# Fitting a nanobody to a ParE-like toxin

The target was a ParE-like toxin domain-containing protein from Enterobacterales. Its site combined loops, strands and helices, with both hydrophobic and charged side chains.

Target sequence: MLIVTSHANENVINRSFSMLSEYYDGKKVYQVIKPKHYLSIHVSLRWRLLSKDKGHRWVLMTHERYNKQIKF

Starting nanobody (VHH, 121 residues): EVQLVESGGGLVQPGGSLRLSCAASGFTSNVLSEGWFRQAPGQEREFVAAISWKIGTTDYSDSAEGRFTISRDNAKNTVYLQMNSLKPEDTGVYFCARLERGSDGAPLDVWGQGTQVTVSS

Both the structures and the changes in binding were computed, not measured in the lab. Each trial modified the incumbent, the best design so far, and every swap was in the binder. Numbering is sequential along each chain.

## CDR3 and the surface facing target Leu45

Trial 1 made p.Thr57Asn/p.Pro107Leu/p.Asp109Val. Binder Thr57 had grazed target Asn11, Pro107 had rested against target Met19 and Val29, and Asp109 had hydrogen-bonded to target His42. The short version: predicted binding was worse. The variant could not be placed reliably, leaving the cause unclear.

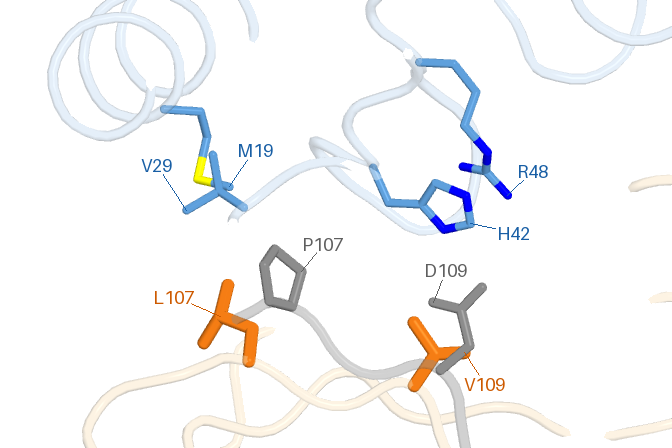
Swaps p.Pro107Leu/p.Asp109Val overlaid on the earlier pose, with old side chains gray, new ones orange, and target Met19, Val29, His42 and Arg48 blue. Dashes in these pictures mark polar contacts in a single prediction; only those that persist from model to model count as bonds in the text.

Trial 2 made p.Glu34Met/p.Ala97Tyr/p.Ala106Glu. Binder Ala97 had packed against target Leu45, while Glu34 and Ala106 had brushed target Leu45 and Lys28, respectively. In terms of predicted binding, this was a step backward from the incumbent. No dependable pose emerged, so crowding by tyrosine was only a guess.

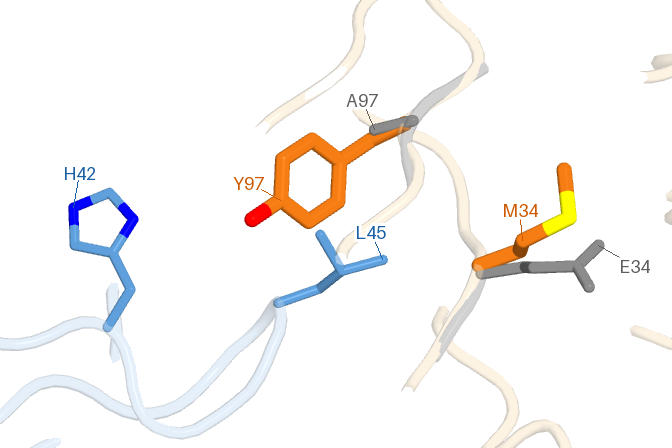
Swaps p.Glu34Met/p.Ala97Tyr overlaid on the earlier pose, with target His42 and Leu45.

Trial 3, p.Ala106Pro, changed only the CDR3 alanine that had brushed target Lys28. Introduced into this binder, it improved predicted binding and was kept. Proline lay against target Val29, Tyr30 and Gln31. Binder Leu108 also reached Gln31 and Asp109 gained a salt bridge to target Arg48, though Pro107 left Val29. Proline's ring probably supplied packing surface while stiffening the loop.

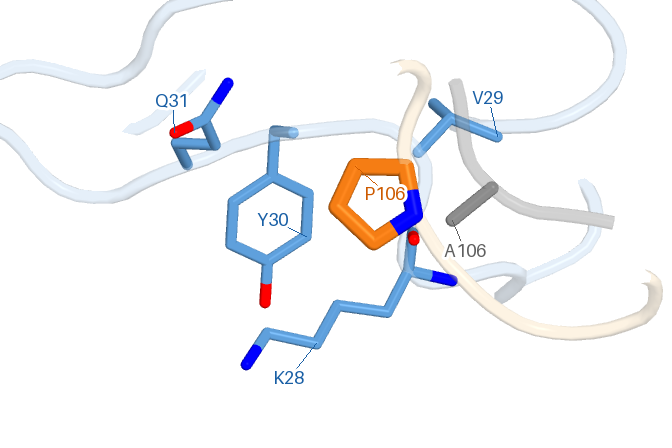
Swap p.Ala106Pro with target Lys28, Val29, Tyr30 and Gln31.

Let's talk about trial 4, p.Ser33Glu, at a CDR1 serine that had scarcely reached target Ser44 and Leu45. It helped modelled binding and joined Pro106 in the incumbent. Glutamate packed against Leu45 and hydrogen-bonded to its backbone. Its longer reach and hydrogen-bond-accepting tip apparently outweighed losses elsewhere, including binder Asp59's bond to target Trp47.

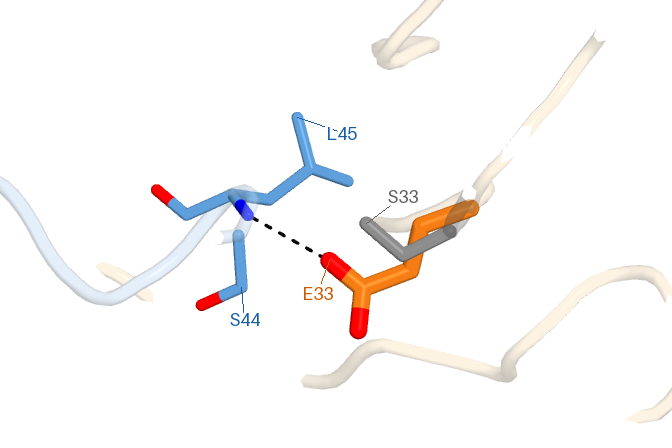
Swap p.Ser33Glu with target Ser44 and Leu45.

## Along CDR3

Trial 5 made p.Ala97Phe/p.Gly105Arg/p.Pro107Asn. Binder Ala97 had contacted target Leu45, Gly105 had skimmed target Lys28, and Pro107 had leaned on target Met19. I'd call this set a heavy loser for predicted binding. Phe97 still met Leu45 and Asn107 bonded to the backbone of target His42, but binder Leu99 lost Leu45, and the framework lost target Glu64. The aromatic ring may have displaced its neighbours, though no swap was isolated.

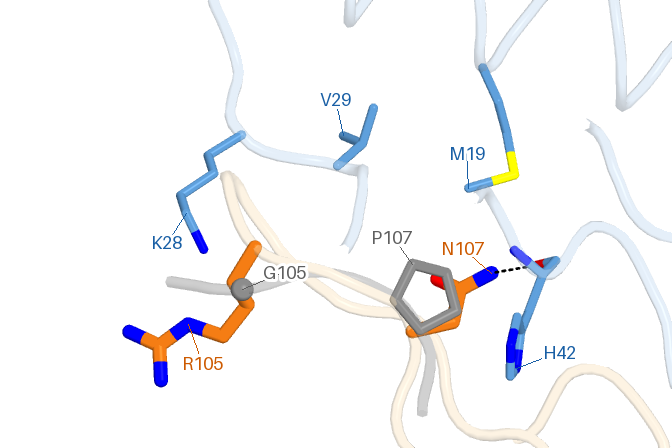
Swaps p.Gly105Arg/p.Pro107Asn with target Met19, Lys28, Val29 and His42.

Trial 6 made p.Ala50Tyr/p.Gly105Glu/p.Pro106Lys. Binder Ala50 and Gly105 had lightly touched target Leu45 and Lys28, respectively, while Pro106 had covered target Val29 through Gln31. In short, binding was predicted to weaken. Tyr50 packed against target Leu45 and Arg46, but Lys106 missed target Tyr30, and binder Ala97 lost Leu45. Giving up proline's rigidity may have contributed.

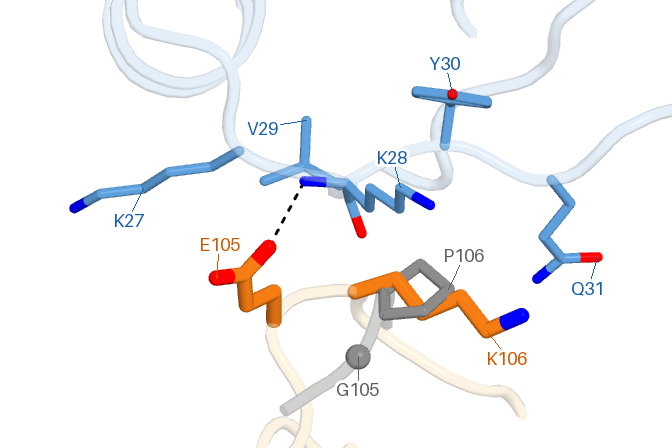
Swaps p.Gly105Glu/p.Pro106Lys with target Lys27 through Gln31.

Trial 7 made p.Leu99Asp/p.Ser103Glu/p.Leu108Phe. Binder Leu99 had sat against target Ser44 and Leu45, and Leu108 against target Gln31, while Ser103 had lacked a consistent partner. For computed binding, this was a long step back from the incumbent. Asp99 retained only Leu45, and neither Glu103 nor Phe108 held a contact. Putting a charge beside a hydrophobic side chain was one plausible cost.

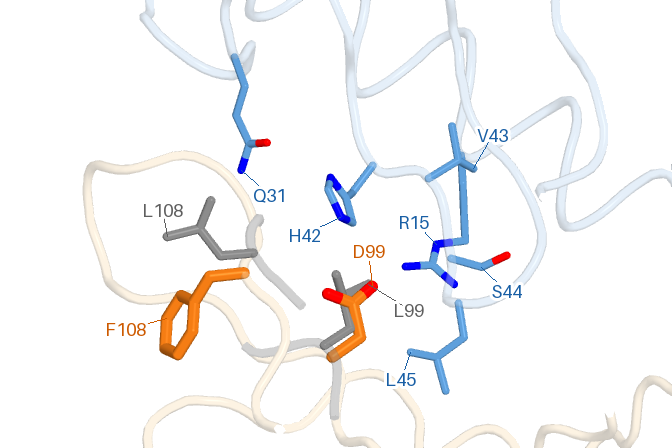
Swaps p.Leu99Asp/p.Leu108Phe with target Gln31, His42, Ser44 and Leu45.

Trial 8, p.Gly105Pro, replaced the glycine that had skimmed target Lys28. In this binder, it was a setback for predicted binding. Proline made the same faint contact, so contacts offered no explanation. Perhaps the loop needed glycine's backbone freedom.

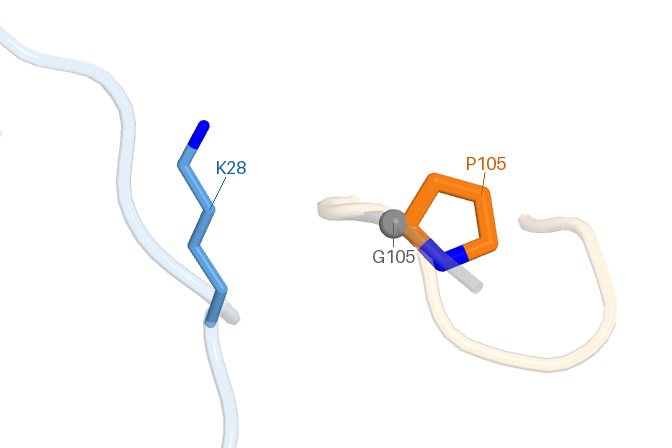
Swap p.Gly105Pro with target Lys28.

Consider trial 9, p.Arg101Ser, at an arginine that had formed a salt bridge with target Glu22. It hurt predicted binding. Serine found no lasting partner, and binder Pro106 slipped off target Gln31. Reaching that helix probably required a long, positively charged side chain.

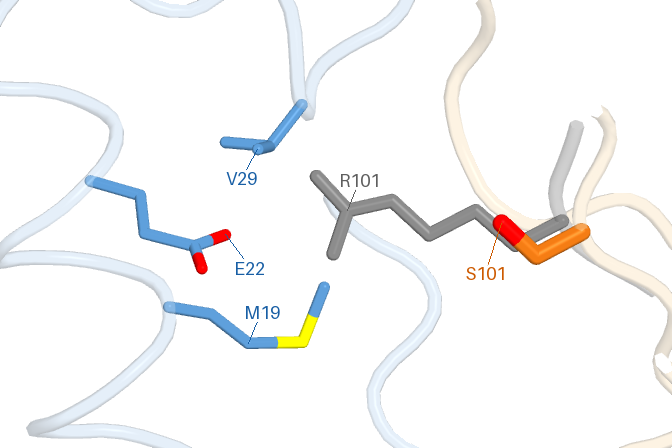
Swap p.Arg101Ser with target Met19, Glu22 and Val29.

## The target loops carrying Leu45 and Val29

Trial 10, p.Glu33Leu, replaced the glutamate that had engaged both the side chain and backbone of target Leu45. I'd call it a major loss for expected binding. No trustworthy pose emerged, but leucine's side chain cannot hydrogen-bond, which likely mattered.

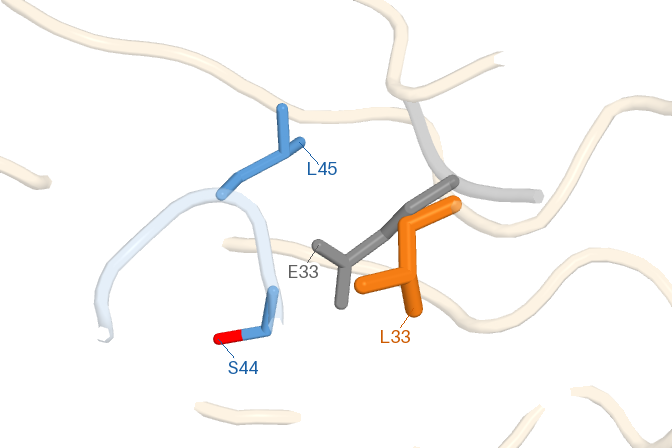
Swap p.Glu33Leu with target Ser44 and Leu45.

Trial 11 made p.Asp59Asn/p.Leu99Asp/p.Asp109Lys. Binder Asp59 had paired with target Arg46, Leu99 had contacted target Ser44 and Leu45, and Asp109 had engaged target His42 and Arg48. The short version: far worse predicted binding. Asn59 traded the salt bridge for a hydrogen bond, Asp99 met His42 and Leu45, and Lys109 brought positive charge close to Arg48. Repulsion, lost salt bridges and a partly buried aspartate could each have contributed.

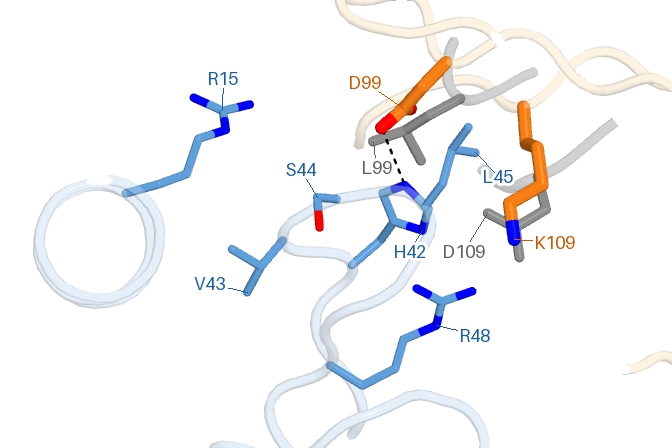
Swaps p.Leu99Asp/p.Asp109Lys with target His42, Ser44, Leu45 and Arg48.

Trial 12, p.Glu33Ile, revisited the glutamate bonded to the backbone of target Leu45. In terms of modelled binding, it fell far behind the incumbent. Isoleucine packed against target Ser44 and Leu45 without that bond. Together with the leucine result, this suggested that hydrophobic contact could not replace glutamate's polar tip.

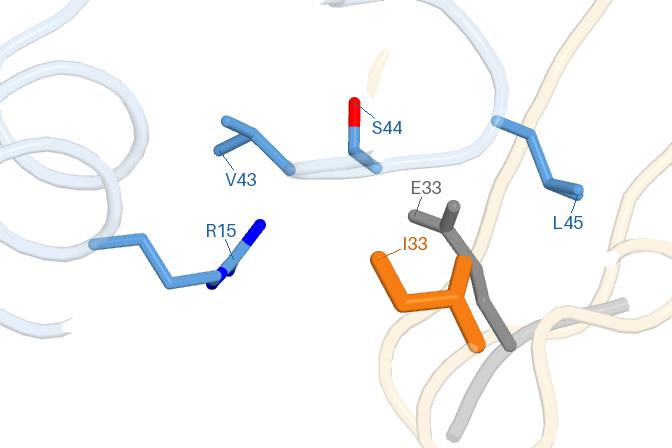
Swap p.Glu33Ile with target Arg15, Val43, Ser44 and Leu45.

Trial 13, p.Pro106Trp, replaced the proline lying across target Val29, Tyr30 and Gln31. Introduced here, it was a severe setback for predicted binding. Tryptophan kept only Val29, and the framework lost target Glu64. A compact, rigid ring apparently suited this surface better than sheer bulk.

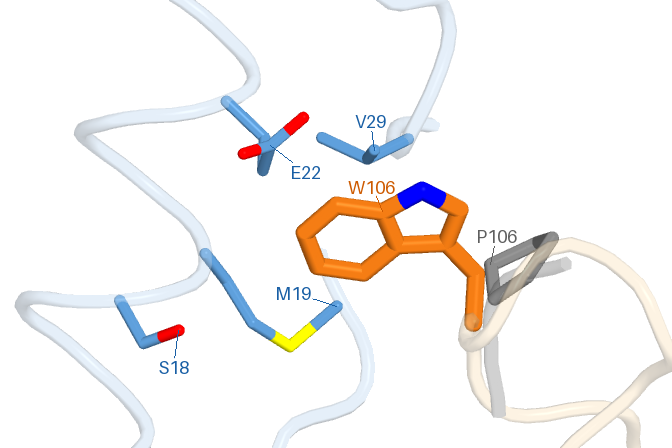
Swap p.Pro106Trp, with the old binder overlaid on the new pose, beside target Ser18, Met19, Glu22 and Val29.

Let's turn to trial 14, p.Ala97Ile, at the alanine touching target Leu45. It weakened computed binding. Isoleucine kept that contact, and binder Phe47 and Ala50 joined in, but contacts with target Glu64 and Gln31 were lost. As in the variants carrying tyrosine or phenylalanine here, extra volume may have disturbed how the binder sat.

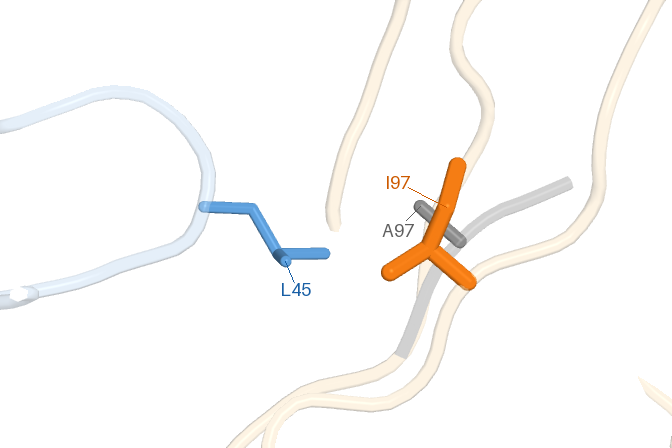
Swap p.Ala97Ile with target Leu45.

## Around target His42 and Arg46

Trial 15 made p.Ile55Asp/p.Pro107Gln/p.Asp109Ile. Binder Ile55 had lacked a stable contact, Pro107 had rested on target Met19, and Asp109 had bonded to target His42 and Arg48. I'd call this set a winner for predicted binding, and it became the incumbent.

Gln107 kept Met19 and hydrogen-bonded to the backbone of target His42 and Val43. Ile109 packed against target His42 and Leu45, while Asp55 stayed unengaged. These gains plausibly repaid the lost salt bridge, but no single swap earned the credit. Similar residues, Val109 and Asn107, had appeared in losing combinations, so exact shape or the accompanying swaps probably mattered.

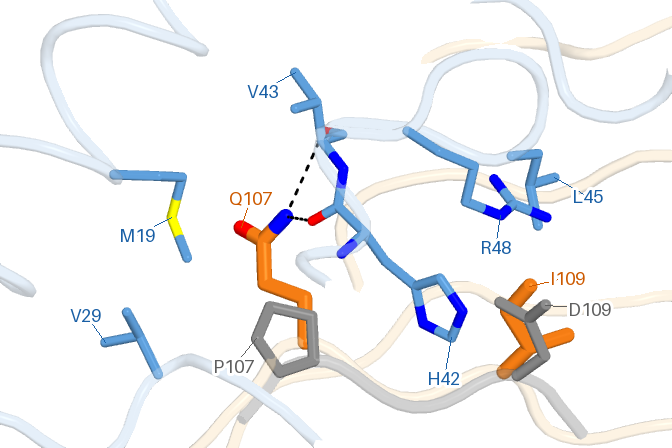
Swaps p.Pro107Gln/p.Asp109Ile with target Met19, His42, Val43, Leu45 and Arg48.

Trial 16, p.Asp59Glu, lengthened the CDR2 acid paired with target Arg46. In short, predicted binding was about the same, and Asp59 stayed. Glutamate kept the salt bridge and added a hydrogen bond to target Trp47, while binder Tyr60 lost its backbone bond to Arg46 and Ala50 left target Leu45. Gains and losses seemingly cancelled.

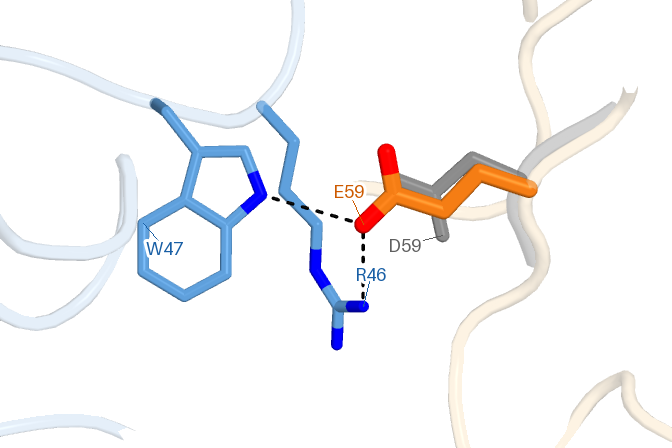
Swap p.Asp59Glu with target Arg46 and Trp47.

## The whole interface

The best design came from trial 15 and carried p.Ser33Glu/p.Ile55Asp/p.Ala106Pro/p.Pro107Gln/p.Asp109Ile. Its interface was confidently modelled, and its predicted binding was far better than the starting nanobody's.

Final sequence: EVQLVESGGGLVQPGGSLRLSCAASGFTSNVLEEGWFRQAPGQEREFVAAISWKDGTTDYSDSAEGRFTISRDNAKNTVYLQMNSLKPEDTGVYFCARLERGSDGPQLIVWGQGTQVTVSS

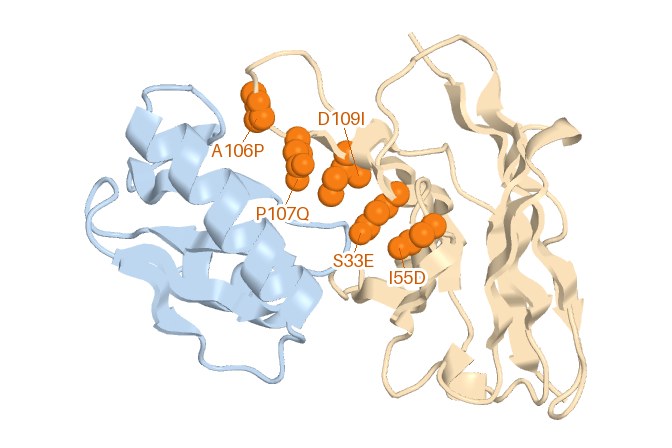
The final complex, with the target pale blue, the binder pale orange, and side chains differing from the start as orange spheres.

The predictions favored surrounding target Leu45 with nonpolar binder residues: Phe37, Phe47, Ala50, Leu99 and Ile109. Beside them, they preferred glutamate at binder position 33, which bonded to the Leu45 backbone and, in the final model, paired with target Arg15.

In CDR3, they favored a small Ala97, a flexible Gly105 and a rigid Pro106, with hydrogen-bonding Gln107 and hydrophobic Ile109 supported only as part of a set. Complementary charges completed the interface: binder Arg101 met target Glu22, and either acid at binder position 59 met target Arg46. Binder Glu44 and Asp104 paired with target Lys71 and Lys27, respectively, though neither was varied.

The predictions argued against hydrophobic replacements at binder position 33, bulk at 97 or 106, proline at 105 and a short, neutral side chain at 101. Less certainly, since these came only in combinations, they also disfavored aspartate at 99 and lysine at 109.